# Fitting a minibinder to a strand edge on a DUF5615 protein

This site on a bacterial DUF5615 domain-containing protein posed a mixed chemical problem. An exposed strand offered backbone hydrogen bonds, but its side chains alternated between positively charged and hydrophobic, and a 68-residue minibinder had to accommodate both. All structures, and every verdict on whether binding rose, fell or held, came from computation rather than measurement.

Target: MNIKLDENMPTALAEMLLSEGYNVSTVSEENLSGASDALLLEKATEENRLLITFDVDFGNIRTFPFGSHAGIVVFRLRDQRWAVLKEPAKRLVTSGLLERLQRGLAVVDENRVRLRFKGPKK

Starting binder: MLSREERAARRAFAIFPQDSPDRKPGEVDAVIDWRAFFQIMRETGVPDTREGRRRLADRALELIEAAQ

Structure prediction before any mutation:
Amino acid sequence: MNIKLDENMPTALAEMLLSEGYNVSTVSEENLSGASDALLLEKATEENRLLITFDVDFGNIRTFPFGSHAGIVVFRLRDQRWAVLKEPAKRLVTSGLLERLQRGLAVVDENRVRLRFKGPKK
Amino acid sequence: MLSREERAARRAFAIFPQDSPDRKPGEVDAVIDWRAFFQIMRETGVPDTREGRRRLADRALELIEAAQ
């Protein structure tokens, strides 16, 4: 599974994901700092990568509809330090939920994850 | 009729449709509460290992998808 990390994500998160066998790319490698939200998501989608970010604006499905991207995880935490991020990220990884969020959305806080995704339907 | 495991998984994950104006038919919108998740693991004897966590989470998502 392929992941793109927003530029403000801690390096330790990239290390955790790599240790779990994920293919990880970061925004800073592509000089996307300050790019519009749409451009960042477009790049992740072109690379078939789930985007992980602290920016809650990516949780707006009117702006970023299901099926238009390879998946989005938004961490909505009391702060962005690794000490706070570590356990919510570990639970998400060790439960196998990331694999279920392809083309879907998760909003994650310290105690809960809200999952939104679209099943096939006509 | 839901099995004992199915009812426990739904209770543990707070599987409530979110009454959101942007939710469409066929869309899943559900919440997992990690405290309840780990309590159910303890109550049902599912080990707190990567395999145990994945098994319980997979079961919960199957129930959410079936109930959509």

The binder's strand paired with target residues 113–117, while its second and third helices covered the neighbouring helical surface. Each round edited the parent, meaning the best design so far. Edits always refer to the binder.

## The strand and the third helix

Round 1 tried Glu27Asp/Ile32Leu/Arg53Asn/Glu65Tyr, and the predicted effect was negative. Strand residue 32 kept its backbone hydrogen bond but stopped packing against target Leu97, Val113 and Leu115, suggesting that leucine's different branching fitted less well. Asn53 lost the hydrogen bond to target Thr94, and Tyr65 the salt bridge to target Arg100. Asp27 still touched target Phe66.

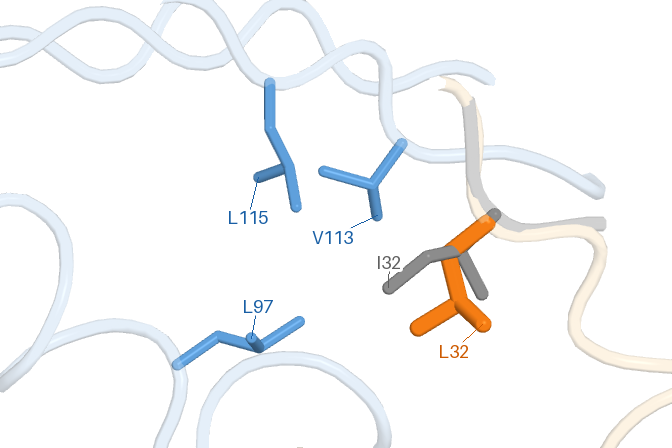
Ile32Leu beside target Leu97, Val113 and Leu115, with the old side chain gray, the new one orange and target residues blue. Each close-up shows one of several predicted models, with close polar atoms joined by dashes; a bond that most other predictions lack is treated as absent in the text.

Asp22Glu/Glu65Leu, in round 2, was predicted to be neutral. Loop residue 22 let go of target Ile61 and Arg116, while Leu65 exchanged target Arg100 and Phe117 for Pro120. Neither lost salt bridge seemed indispensable.

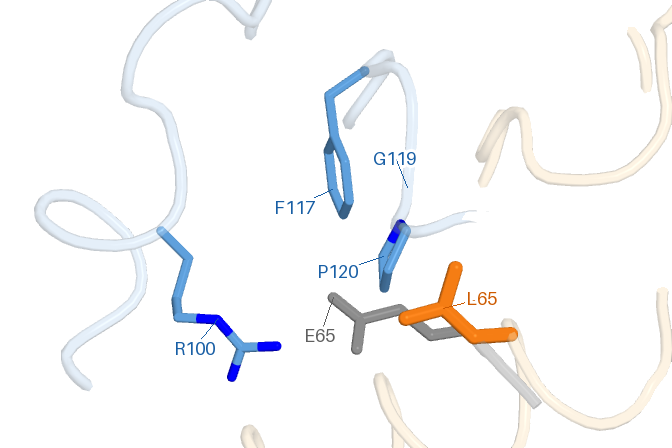
Glu65Leu with target Arg100, Phe117, Gly119 and Pro120.

For round 3's Val28Ile/Arg54Tyr, the predicted effect was negative. Ile28 added contact with target Gly119, and Tyr54, on the third helix, lay against target Ser95 and Gly96 as arginine had. Any cost may have been indirect, since binder Asp33, Trp34 and Arg50 each lost some packing.

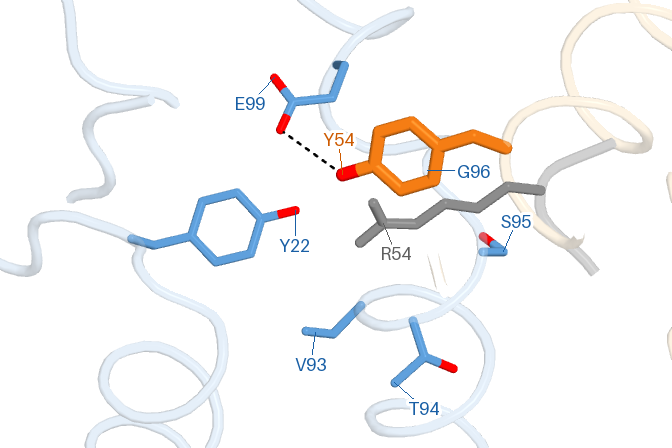
Arg54Tyr near target Thr94, Ser95 and Gly96.

Round 4 introduced Asp29Ser/Arg53Tyr, with a strongly negative predicted effect. No reliable binding arrangement emerged. In the parent, Asp29 had bridged target Arg114 and Arg116, and Arg53 had hydrogen-bonded to target Thr94. Removing a carboxylate from between two arginines was a plausible cause.

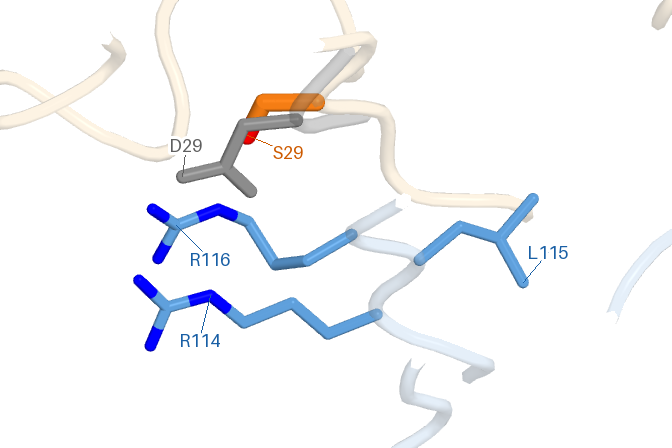
Asp29Ser with target Arg114, Leu115 and Arg116.

Ser20Leu/Asp29Trp/Asp33Tyr/Arg50Ile followed in round 5 and was also strongly negative in prediction. The model could not place this binder with confidence. Aromatic rings had replaced two acids facing the target's strand arginines, Ile50 could not keep the salt bridge to target Glu20, and loop residue 20 had lost its hydroxyl.

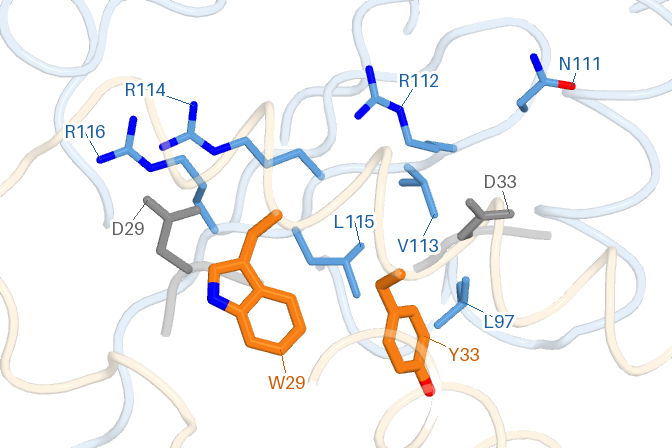
Asp29Trp/Asp33Tyr laid onto the parent's pose, near target Arg112, Arg114 and Arg116.

Round 6 made Val31Leu/Ala57Ile, whose predicted effect was positive. Leu31 stayed against target Arg112 and Arg114, whose aliphatic stems can accommodate a nonpolar neighbour. On the third helix, Ile57 packed against target Ser95 and Leu97, which alanine had only grazed, probably filling spare room. Binder Ser20 also gained a hydrogen bond to target Arg114, while Arg53 lost its own to target Thr94. This variant became the parent.

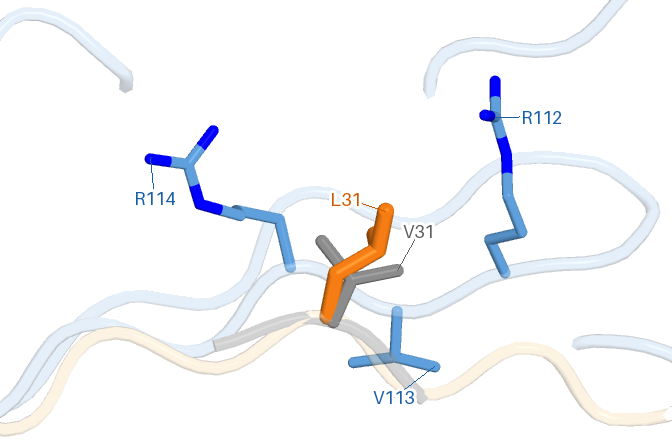
Val31Leu with target Arg112, Val113 and Arg114.

## Along the arginine-bearing strand

In round 7, Gln18Asn/Glu27Ile/Asp29Tyr/Arg54Gly had a negative predicted effect. Ile27 and Tyr29 kept some packing but gave up their salt bridges to the target's strand arginines. Asn18 no longer reached target Arg114, and binder Ser20 and Asp22 lost their polar contacts too. Packing apparently did not substitute for charge pairing, though Gly54 may also have loosened its helix.

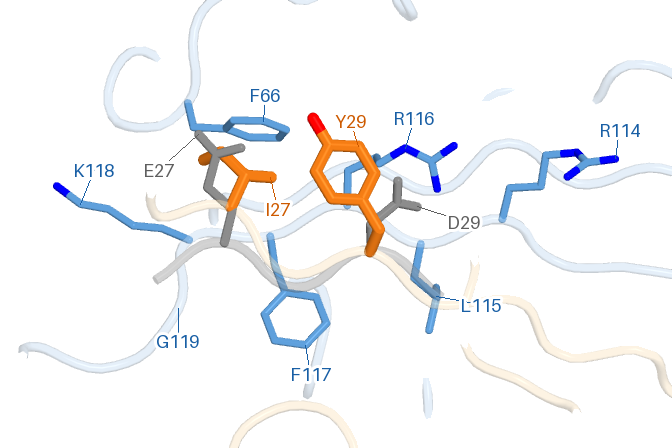
Glu27Ile/Asp29Tyr with target Phe66, Arg114 and Arg116.

Round 8 combined Arg23Tyr/Asp29Glu/Leu31Met/Leu61Val, and the prediction was strongly negative. Glu29 preserved both salt bridges, so keeping that charge was not enough. Met31 lost target Arg114, and the shorter Val61, on the third helix, lost target Leu115. Tyr23 made no lasting contact, and its loop released target Arg114 and Arg116.

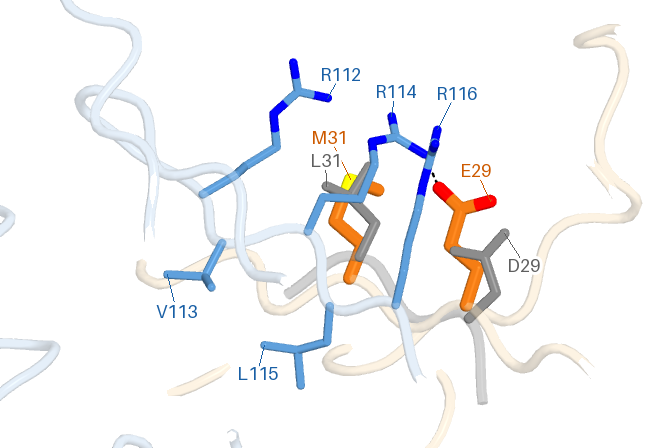
Asp29Glu/Leu31Met with target Arg112, Arg114 and Arg116.

The predicted effect of Glu27Val/Leu31Met/Trp34Asp/Arg54Thr, in round 9, was strongly negative, with no dependable model of the complex. Trp34, on the second helix, had touched target Arg91, Ser95, Leu97, Asn111 and Val113. A small, charged aspartate could hardly cover that surface, making it the leading suspect among the four edits.

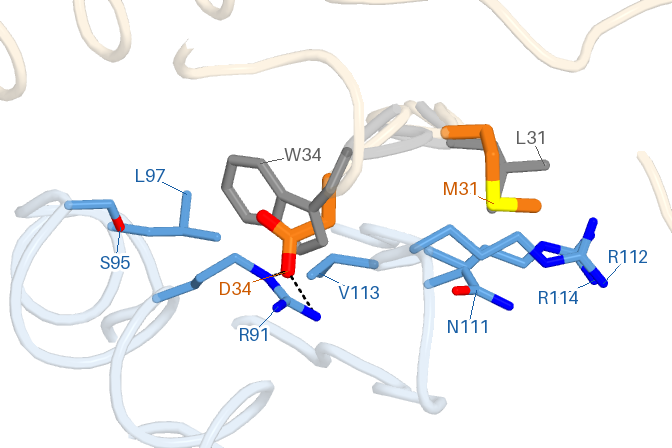
Trp34Asp/Leu31Met near target Arg91, Leu97, Val113 and Arg114.

Round 10 brought Leu31Ser/Ile32Arg/Arg50Lys/Glu65Leu and another strongly negative prediction. The binding geometry was left uncertain. Ser31 removed a nonpolar side chain from target Arg112 and Arg114, and Arg32 put a charge where isoleucine had met target Leu97 and Leu115. These seemed likelier causes than the conservative Lys50 or the previously tolerated Leu65.

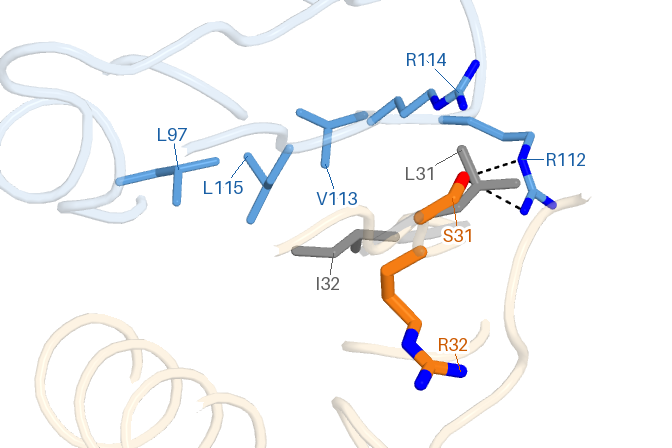
Ile32Arg/Leu31Ser near target Leu97, Arg112, Arg114 and Leu115.

## The helical surface and the strand's end

Pro17Ala/Asp58Ala, in round 11, had a positive predicted effect. Loop residue 17 had no stable target contact before or after, and Ala58 gave up a salt bridge to target Arg100. Binder Ala30 gained packing on target Leu115, and Asp33 a hydrogen bond to target Asn111. The contacts did not clearly explain the result, although alanine's preference for helices may have helped at 58. Both edits were carried forward.

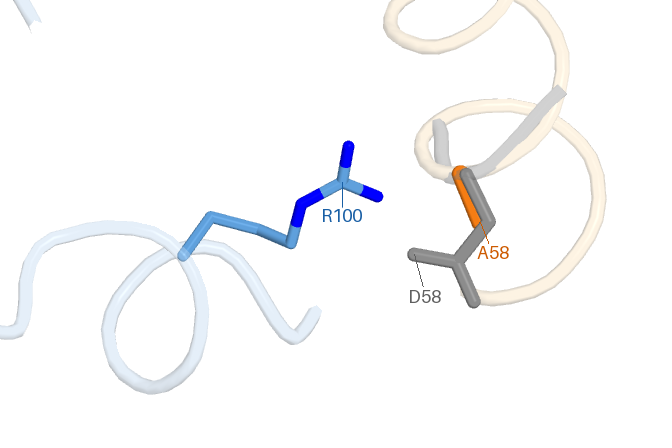
Asp58Ala beside target Arg100.

Round 12 tested Ile15Ala/Arg50Glu, which came out neutral in prediction. Residue 15, on the first helix, stayed off the interface. Glu50 lost the salt bridge to target Glu20 and only brushed target Thr94, against which binder Arg54 now packed.

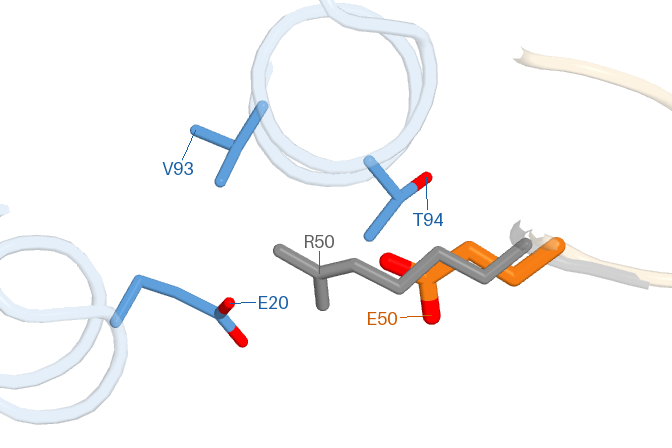
Arg50Glu with target Glu20, Val93 and Thr94.

With Phe13Gln/Arg50Glu in round 13, the predicted effect was again neutral. Residue 13 made no lasting target contact. Glu50 packed on target Thr94 but sat near the like-charged target Glu20, and binder Glu65 lost its salt bridge. A new hydrogen bond from binder Arg54 to the backbone of target Thr94 may have compensated.

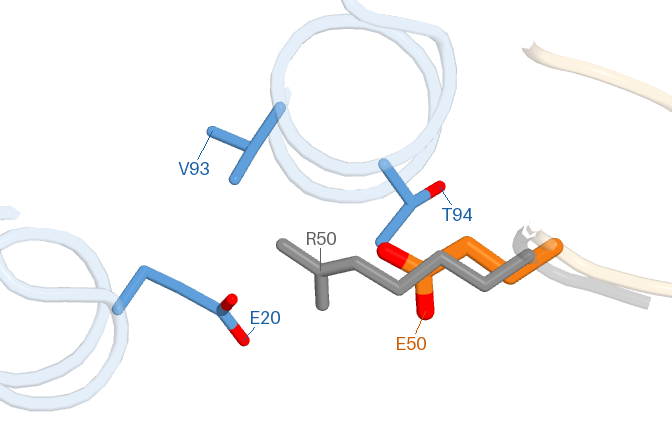
Arg50Glu near target Glu20, Val93 and Thr94.

Round 14's Ala14Arg/Arg50Glu likewise left predicted binding about unchanged. Residue 14 remained off the target, Glu50 gave up the salt bridge, and binder Arg54 again bonded to the backbone of target Thr94. The bridge to target Glu20 looked dispensable, and the parent stayed.

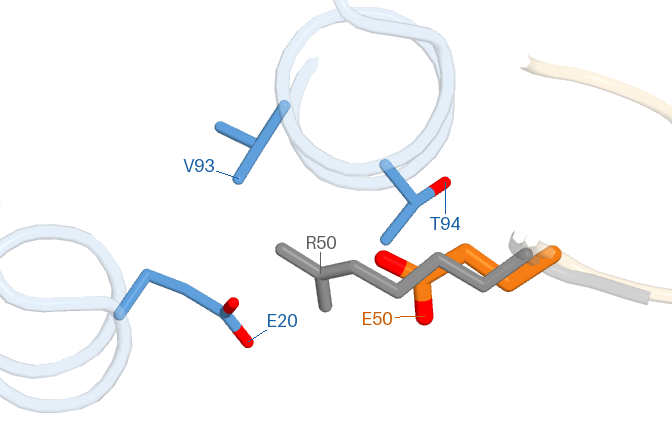
Arg50Glu alongside target Glu20, Val93 and Thr94.

Gly26Asp/Arg54Gln gave a negative predicted effect in round 15. Asp26, just before the strand, added a salt bridge to target Lys118, and Gln54 hydrogen-bonded to the backbone of target Thr94, though binder Ala30 lost its packing on target Leu115. The added contacts left the outcome unexplained, but the loop may have needed glycine's flexibility.

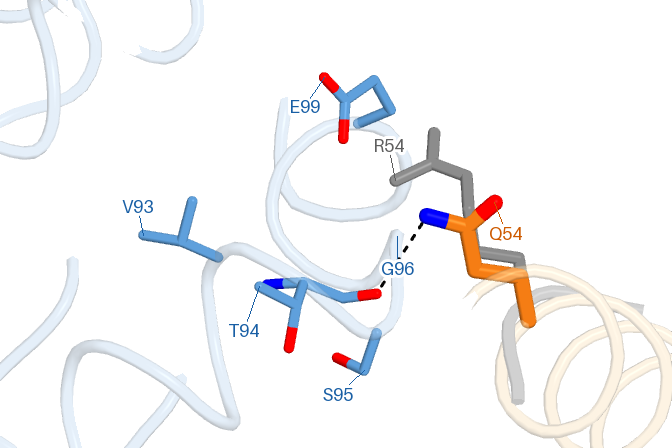
Arg54Gln near target Val93, Thr94 and Ser95.

Round 16 made Ala12Met/Val28Ile/Arg50Glu/Gly52Thr, and the predicted effect was positive. Ile28 kept target Phe117 and added Gly119. Glu50 traded its salt bridge for packing on target Thr94, whose backbone accepted a hydrogen bond from binder Arg54. Met12 and Thr52 made no stable target contact, so any contribution probably came through the binder's own helices. No single edit could be credited, especially as Ile28 had accompanied a negative result and Glu50 neutral ones. All four were kept.

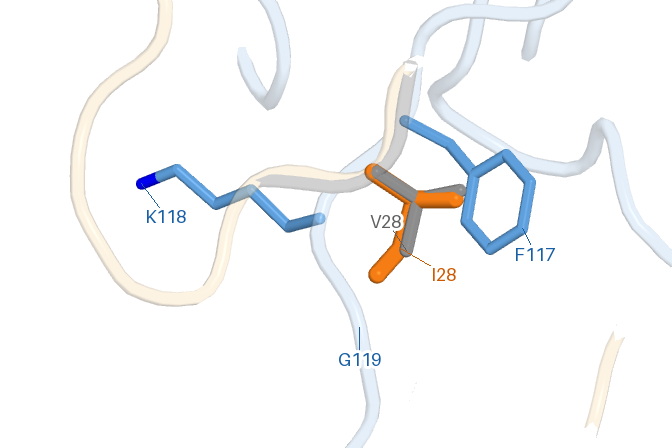
Val28Ile with target Phe117, Lys118 and Gly119.

## What this target wants

The round 16 design was the best overall, with a confidently modelled interface and a large predicted gain over the start. It carried Ala12Met/Pro17Ala/Val28Ile/Val31Leu/Arg50Glu/Gly52Thr/Ala57Ile/Asp58Ala.

Final binder: MLSREERAARRMFAIFAQDSPDRKPGEIDALIDWRAFFQIMRETGVPDTEETRRRLIARALELIEAAQ

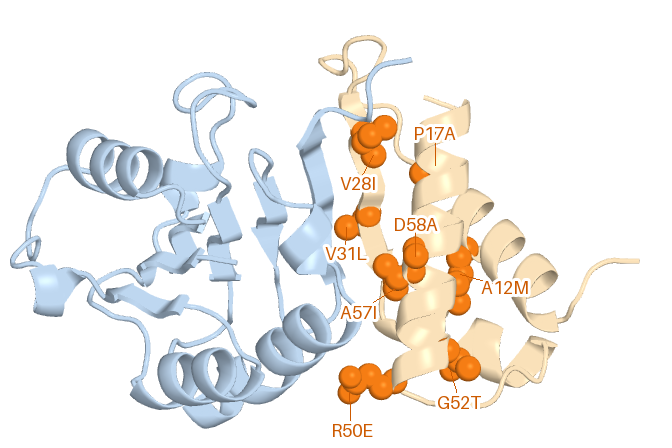
The final complex, with the target pale blue, the binder pale orange and side chains changed from the start as orange spheres.

Because edits always came in groups, preferences at single positions remain inferences. The predictions favored a strand paired through the backbone of binder residues 28, 30 and 32, with Gly26 and Trp34 bonding at either end. Facing the target's arginines, they favored Asp29 for charge pairing and Leu31 for packing, supported by Ser20 and Asp22. Over target Leu97, Val113 and Leu115, they favored substantial hydrophobic side chains: Ile32, Trp34, Ile57 and Leu61. A branched aliphatic residue at 28 suited target Phe117, and Arg54 reached the backbone of target Val93 and Thr94.

The predictions argued against putting charge at 32 or 34 or shrinking Leu61, and every variant replacing Asp29 or Arg54 fared worse. Peripheral salt bridges from binder positions 50, 58 and 65 appeared optional, and adding one at 26 brought no predicted gain.